# Antibody substitutions at the surface of a Tumebacillus sigma-70 region 4 protein

The target was a Tumebacillus protein containing an RNA polymerase sigma factor 70 region 4 type 2 domain, and the sequence used may represent only part of it. The site was largely helical, with both charged and hydrophobic side chains.

Target sequence: MGMVKRDIDKGRRMADVFDYGSTAALKTALRSLHKLRLSAEQGCPTAQAILIDLKTALGEYKSDEVLGRVVVTDRQKEAIVLHLIDDRSLQETAQLLGVDPTAISHRVASGLKRMMHFLQTGRAA

Starting antibody Fv: VH: EVQLVESGGGLVQPGGSLRLSCAASGFTISSYFIHWVRQAPGKGLEWVARIKPDAGDTNYADSVKGRFTISADTSKNTAYLQMNSLRAEDTAVYYCARGSDKSLFYGFDYWGQGTLVTVSS VL: DIQMTQSPSSLSASVGDRVTITCRASQDFIFGLAWYQQKPGKAPKLLIYSVDSLESGVPSRFSGSGSGTDFTLTISSLQPEDFATYYCQQLVSLPLTFGQGTKVEIK

Predicted structure:
């Protein structure tokens, strides 16, 4: 879905539906993503909207290249997915990816900042 | 062109040892995960081990841990699988395969032709 | 460990048929799933990575979908060169694991 003027309005509605005002709130949403997925499958429109926002911010849905770049890097995406969504420890994630646990922590933190920016503005950082 | 070529397979008695090689060309192995995957005759695929040569990180399947050692020589652009204390259940075609240097989620994009290891009295 | 269970184990189909193969994971994940095609005497070939992304050179009749525990490979119109064994693979937990395979045969 492209980022047109209407999509910027949807971005403000997404902020109204889900509070993206803090990294903690975004973290909680990501840790609940599998639960949100199940609710969306059962037809909950709020869960469907939040899931679309989070998946778009993770780059699972293609962004319109006219409107911006990818929201998070491949390395940020895999750290967030494995550590926050799939609930693996920093050490397990680091082992799987072949990097130091500090690198996972930094990738998660920087990826969350980029996701927050996108969810609040409709634009990649 | 990216290419992986396995060698070193053969017939060996139980308890014996064998060293497999995976020679890479068309890319430098240093920053990629290089994997070994085996397939017993008529069976499915089983992941065995992997190495990331620049970091030296290794991981093994439980079925081979303590018996197999994966290594790499970046100057020869080659990964190795040292197999000790071989058992009949290690009989398989052994493939080496390349994982992405960008993301784990990209799968194994290039595979060698495989080398047959037969462990039999 | 994450176990991957494919169904069916084998199927018979005709050229032109729509073929669907499923892969069920013992734990939830959303991205790290790949599909491979293997013909007799050959190495596996990557078809789909990240659940639904086509590898370069793979025909568009192949598609992937799914998330959580249920993943699907679809061949929209089976061609003679598609008779092979197909494997899914999870890439999110060590040890990395494959499904047991699905053999697609000529009816």
């Amino acid at each position: 879905m492209g980022m047109v003027k209407r999509d910027i309005d949807k971005g403000r509605r997404m902020a109204d539906v889900f509070d993206y005002g803090s990294t903690a709130a975004l973290k909680t949403a990501l840790r609940s993503l599998h639960k949100l997925r199940l609710s969306a499958e059962q037809g909950c429109p709020t869960a469907q909207a939040i899931l679309i926002d989070l998946k778009t911010a993770l780059g699972e849905y293609k962004s319109d290249e006219v409107l911006g770049r990818v929201v998070v890097t491949d390395r940020q995406k895999e750290a967030i997915v494995l550590h926050l969504i799939d609930d693996r420890s920093l050490q397990e994630t680091a082992q799987l990816l072949g990097v130091d646990p500090t690198a996972i922590s930094h990738r998660v933190a920087s990826g969350l900042k980029r996701m927050m920016h996108f969810l609040q503005t409709g634009r990649a950082a | 062109e990216v290419q992986l070529v396995e060698s070193g397979g053969g017939l060996v008695q139980p308890g014996g040892s064998l060293r497999l090689s995976c020679a890479a060309s068309g890319f430098t192995i240093s920053s990629y995960f290089i994997h070994w995957v085996r397939q017993a005759p008529g069976k499915g695929l089983e992941w065995v081990a992997r190495i990331k040569p620049d970091a030296g990180d290794t991981n093994y399947a439980d079925s081979v841990k303590g018996r197999f050692t994966i290594s790499a020589d970046t100057s020869k652009n080659t990964a190795y699988l040292q197999m000790n204390s071989l058992r009949a259940e290690d009989t398989a075609v052994y493939y080496c395969a390349r994982g992405s240097d960008k993301s784990l989620f990209y799968g194994f994009d290039y595979w060698g032709q495989g080398t047959l290891v037969t462990v039999s009295s | 460990d994450i176990q991957m269970t494919q169904s069916p184990s084998s199927l018979s189909a005709s050229v032109g048929d729509r073929v669907t193969i499923t892969c069920r994971a013992s734990q939830d994940f959303i991205f790290g799933l790949a599909w491979y095609q293997q013909k007799p005497g050959k190495a596996p070939k990557l078809l789909i990575y990240s659940v639904d992304s086509l590898e370069s050179g793979v025909p568009s009749r192949f598609s992937g979908s799914g998330s959580g525990t249920d993943f699907t490979l679809t061949i929209s119109s089976l061609q003679p060169e598609d008779f092979a064994t197909y494997y899914c693979q999870q890439l999110v937990s060590l040890p990395l694991t494959f499904g047991q395979g699905t053999k697609v045969e000529i009816k």

All structures, and all gains, losses and neutral effects, were computed rather than measured. Antibody residues are marked VH or VL and numbered sequentially along each chain. Each mutant was compared with the parent sequence, the best design up to that point.

## VL CDR1 and the VH loops

With VL F31->Y in CDR1, predicted affinity increased, and the mutant became the parent sequence. Phenylalanine had rested against target E60, K77 and V81. Tyrosine kept the latter two contacts, and neighbouring VL I30 also reached target V81. A ring with a hydroxyl plausibly suited this partly charged surface, although the contacts did not clearly explain the gain.

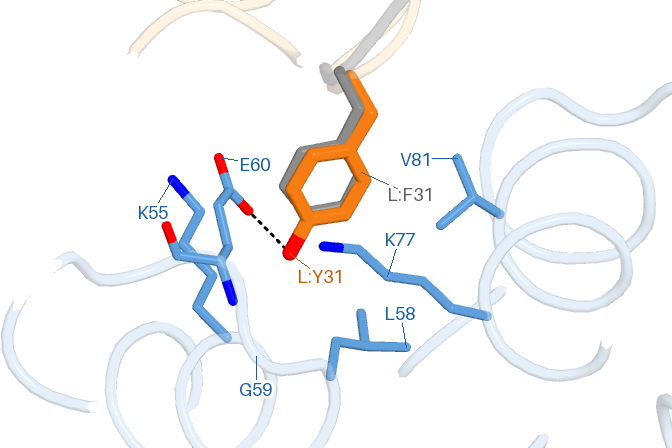
VL F31->Y, with the old side chain in gray, the new in orange, and target residues including E60, K77 and V81 in blue. These views use one predicted model apiece and draw its polar contacts as dashes; only those that persist from model to model count as bonds in the text.

VH F33->Y in CDR1 was predicted to be very harmful. Phenylalanine had packed against target L97, whereas the mutant could not be placed reliably on the target. The hydroxyl may have been hard to accommodate beside a hydrophobic side chain.

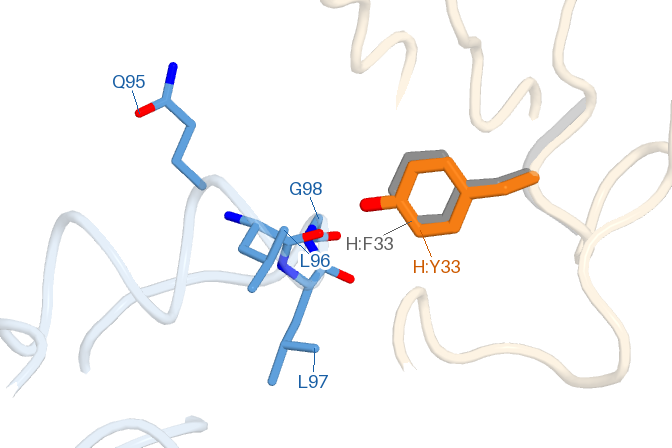
VH F33->Y laid onto the earlier design's pose, beside target Q95, L96, L97 and G98.

The VH CDR2 substitution D57->Y left predicted affinity about the same. Aspartate had only grazed target G98 and V99, while tyrosine lay against both. Covering more of this target loop apparently added little.

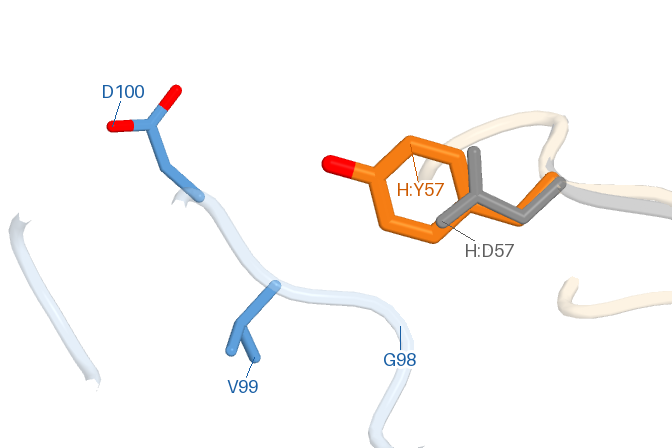
VH D57->Y near target G98, V99 and D100.

In VH CDR3, D101->Q was predicted to be harmless but brought no gain. Both residues formed a backbone hydrogen bond with target R75, which probably made the side chain less important. Elsewhere, VL I30 lost its contact with target V81.

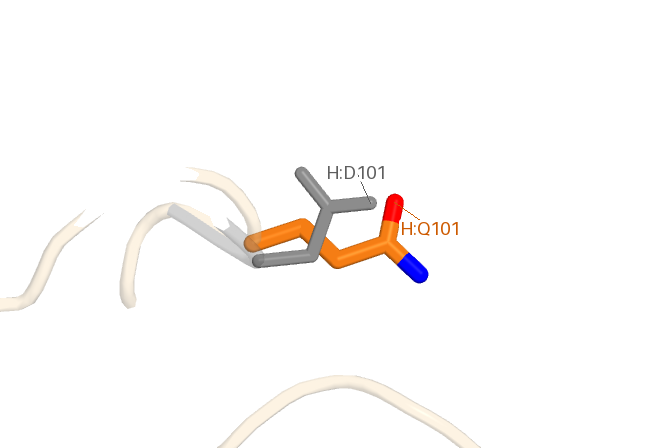
VH D101->Q, with no target residue close enough to be drawn.

The modelled interface improved with VL D28->N in CDR1, and this substitution was carried forward. Both side chains packed against target H34, but asparagine gave up the aspartate's salt bridge to target R37. The contacts therefore did not explain the gain. One possibility was that a neutral amide cost less to remove from water than a carboxylate.

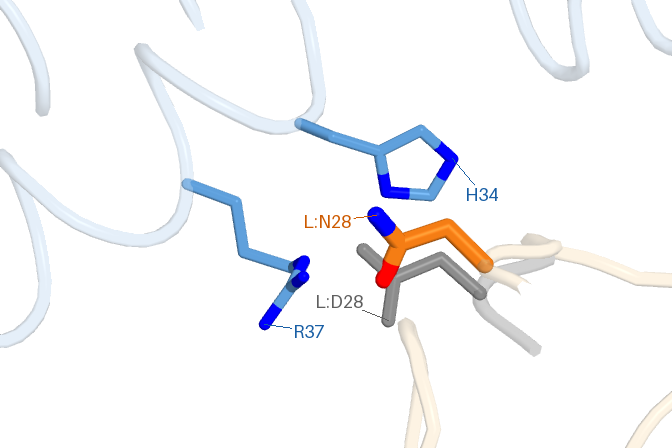
VL D28->N beside target H34 and R37.

## The surface around target V81 and L82

VL V92->I in CDR3 had little effect on predicted affinity and was not retained. Isoleucine preserved the valine's contact with target L82 and also reached target R88. There seemed to be room for another carbon, but no clear benefit from it.

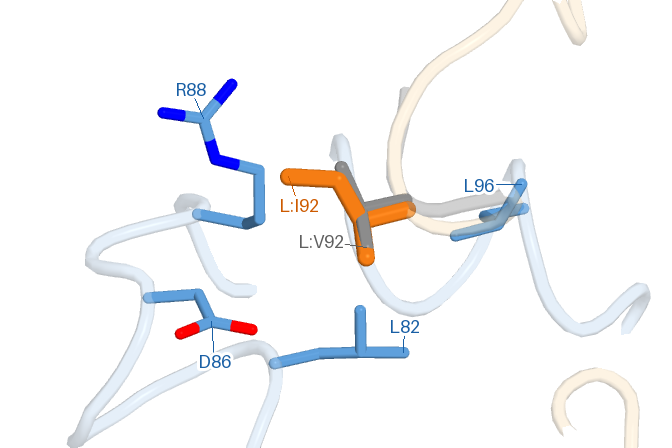
VL V92->I among target L82, D86, R88 and L96.

Predicted affinity decreased sharply with VL Y31->L in CDR1. In the parent sequence, tyrosine now hydrogen-bonded to target E60 and packed against target E60 and K77. The leucine mutant gave no dependable binding arrangement, perhaps because it offered neither a flat ring nor a hydroxyl.

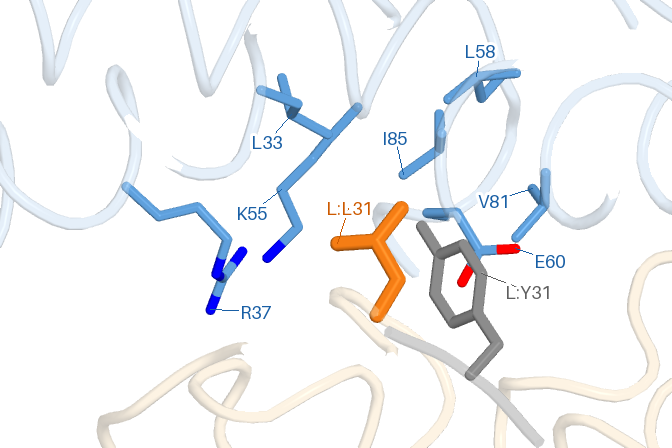
VL Y31->L with target residues including L58, E60, V81 and I85.

When the original residue was restored by VL Y31->F, the modelled interface deteriorated markedly. Phenylalanine lay against target K77 and V81 but could not hydrogen-bond to target E60. This suggested that a ring alone was insufficient and that the hydroxyl accounted for tyrosine's advantage.

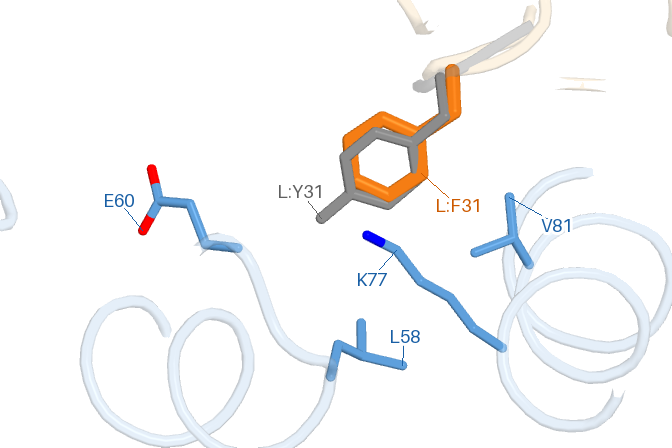
VL Y31->F beside target L58, E60, K77 and V81.

VH F105->L in CDR3 caused a large decrease in predicted affinity. Phenylalanine had spanned target E78, V81 and L82, whereas leucine reached only the last two. VL Y31 also lost its packing against target E60 and K77, and new contacts from VH Y106 and VL Y49 to target K62 did not compensate. The larger ring may have helped seat both chains on the target.

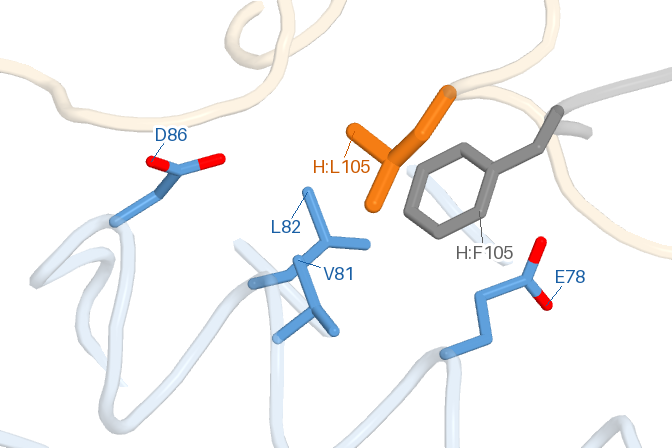
VH F105->L with target E78, V81, L82 and D86.

## The target L96 patch and the VL CDR1 contact

Predicted affinity was essentially unchanged by VH N59->S in CDR2. Asparagine had brushed target Q95, and serine made no persistent contact, consistent with a peripheral position. Elsewhere, VH R50 gained packing against target L96, VH F105 and VH Y106 met target Y61, and VL Y31 lost its packing against target E60.

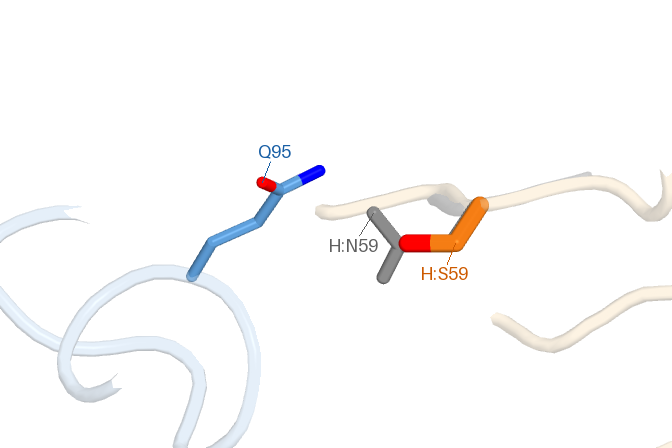
VH N59->S near target Q95.

The VL CDR3 substitution L94->Y was predicted to be harmless, without improving on the parent sequence. Leucine had touched target Q95 and L96, while tyrosine packed against the latter and hydrogen-bonded to its backbone. VH R50 lost its own bond to that backbone, so the exchange may have cancelled out. VL Y31 also lost packing against target E60, while contacts formed with target Y61 and R88.

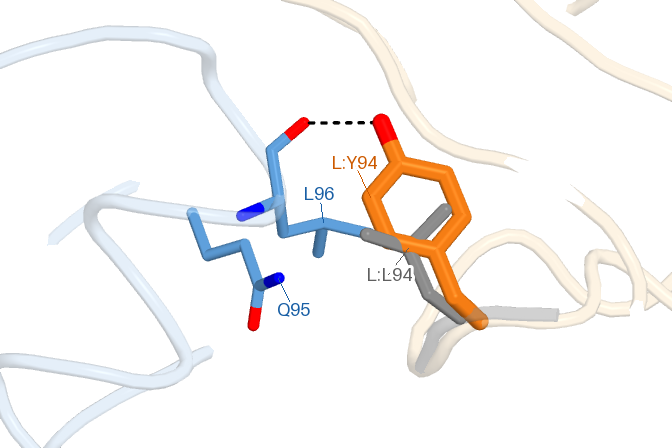
VL L94->Y beside target Q95 and L96.

Combining VH L104->Y in CDR3 with VL Y31->F decreased predicted affinity. VH Y104 kept the leucine's backbone hydrogen bond to target E78 and its packing against target L96 and L97. VL F31 touched target E60, K77 and V81 but lacked the hydrogen bond to E60. Given the earlier single mutant, the missing hydroxyl was the likelier cause, and the separate effect of VH L104->Y remained uncertain.

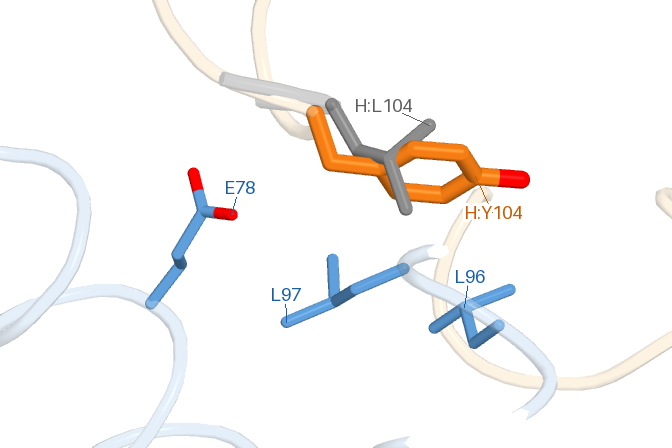
VH L104->Y with target E78, L96 and L97.

The paired CDR3 substitutions VL L94->G and VL L96->F were predicted to be strongly harmful. Glycine gave up the leucine's packing against target Q95 and L96, leaving only a faint contact with the latter. VL F96 pressed against target L96, which the original leucine had hardly reached. Lost packing, a more flexible loop or crowding by the new ring could each have contributed, and the two substitutions were not tested separately.

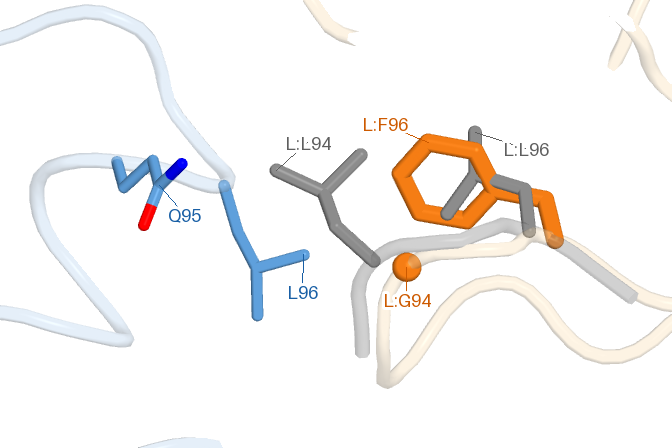
VL L94->G and VL L96->F near target Q95 and L96.

With VL Y31->W in CDR1, the modelled interface deteriorated severely. Tryptophan contacted target L58, E60 and V81 but lost the tyrosine's hydrogen bond to target E60 and its packing against target K77. VL Y49 gained a contact with target K62. A larger ring apparently could not replace a well-placed hydroxyl.

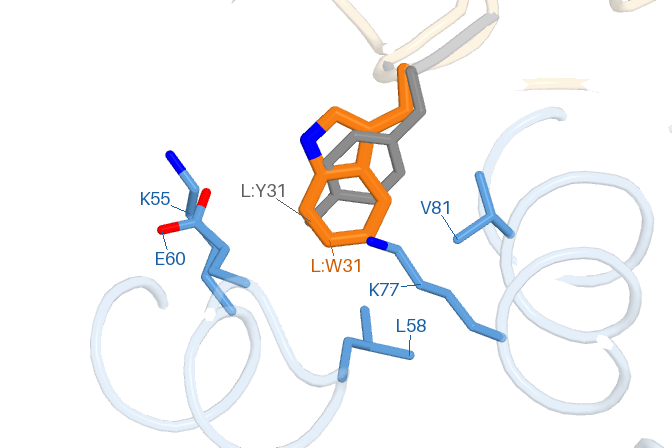
VL Y31->W among target K55, L58, E60, K77 and V81.

Together, VH F33->V in CDR1 and VH N59->S in CDR2 left predicted affinity about level and were not carried forward. Valine lost the ring's contact with target L97, and serine, like asparagine, only skimmed target Q95. A new hydrogen bond from VH K52 to the backbone of target L97 may have compensated, along with packing of VH D57 against target G98 and VL V92 against target R88. In this pairing, removing the ring was tolerated better than adding a hydroxyl to it had been.

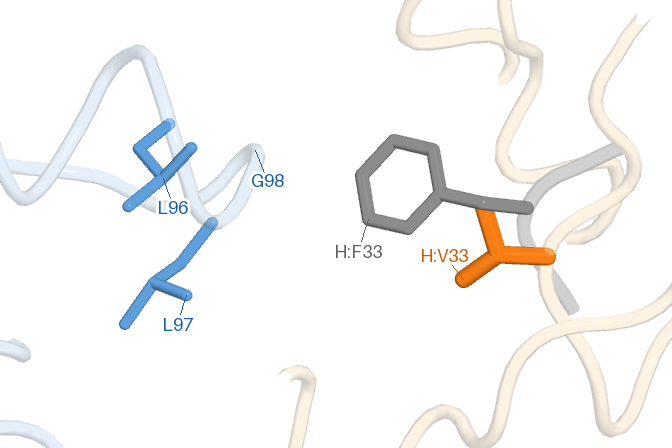
VH F33->V beside target L96, L97 and G98.

The CDR3 pair VH L104->I and VH Y106->H was predicted to be helpful and was retained. Isoleucine kept the backbone hydrogen bond to target E78 and the contacts with target L96 and L97, and added packing against target E78. Histidine lost the tyrosine's hydrogen bond to target D74 and found no stable target partner. VH R50 gained packing against target L96, as did VL V92 against target R88. Isoleucine's branching near the backbone may have improved the fit, but neither substitution could be credited alone.

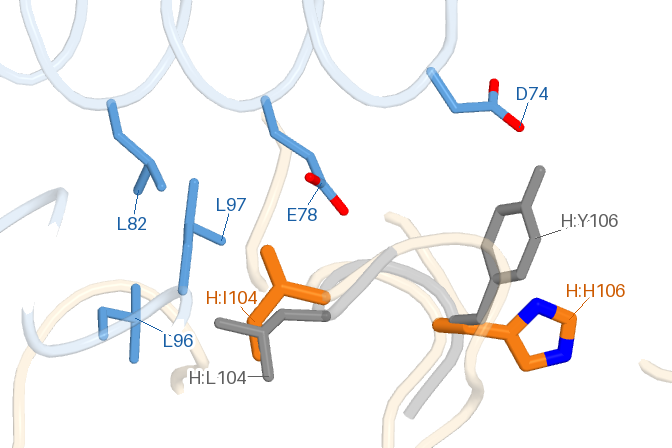
VH L104->I and VH Y106->H with target D74, E78, L82, L96 and L97.

## The whole interface

The best design carried VL F31->Y, VL D28->N, VH L104->I and VH Y106->H. Its predicted affinity was far higher than that of the starting antibody, and its interface was modelled with confidence.

Final sequence: VH: EVQLVESGGGLVQPGGSLRLSCAASGFTISSYFIHWVRQAPGKGLEWVARIKPDAGDTNYADSVKGRFTISADTSKNTAYLQMNSLRAEDTAVYYCARGSDKSIFHGFDYWGQGTLVTVSS VL: DIQMTQSPSSLSASVGDRVTITCRASQNFIYGLAWYQQKPGKAPKLLIYSVDSLESGVPSRFSGSGSGTDFTLTISSLQPEDFATYYCQQLVSLPLTFGQGTKVEIK

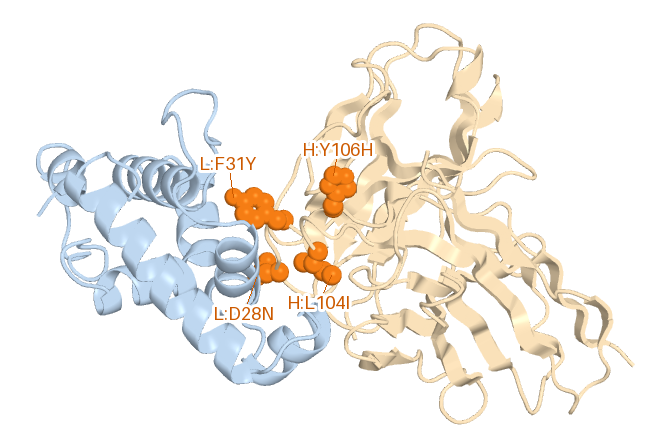
The final complex, with the target in pale blue, the antibody in pale orange, and side chains that differ from the start as orange spheres.

The predictions favored two aromatic anchors: tyrosine at VL 31, hydrogen-bonding to target E60 while packing against target K77 and V81, and phenylalanine at VH 105, covering target E78, V81 and L82. They also favored neutral asparagine at VL 28, which hydrogen-bonded to target R37 in the final model, and isoleucine at VH 104 paired with histidine at VH 106. Target Q95 to L97 were engaged by hydrogen bonds from VH R50 to the target backbone and by packing from VH F33, VH I104 and a sizeable side chain at VL 94, either leucine or tyrosine.

The predictions argued against leucine, phenylalanine or tryptophan at VL 31, leucine at VH 105, tyrosine at VH 33, and glycine at VL 94 combined with phenylalanine at VL 96. Extra bulk at VH 57 or VL 92 added contact without a predicted benefit.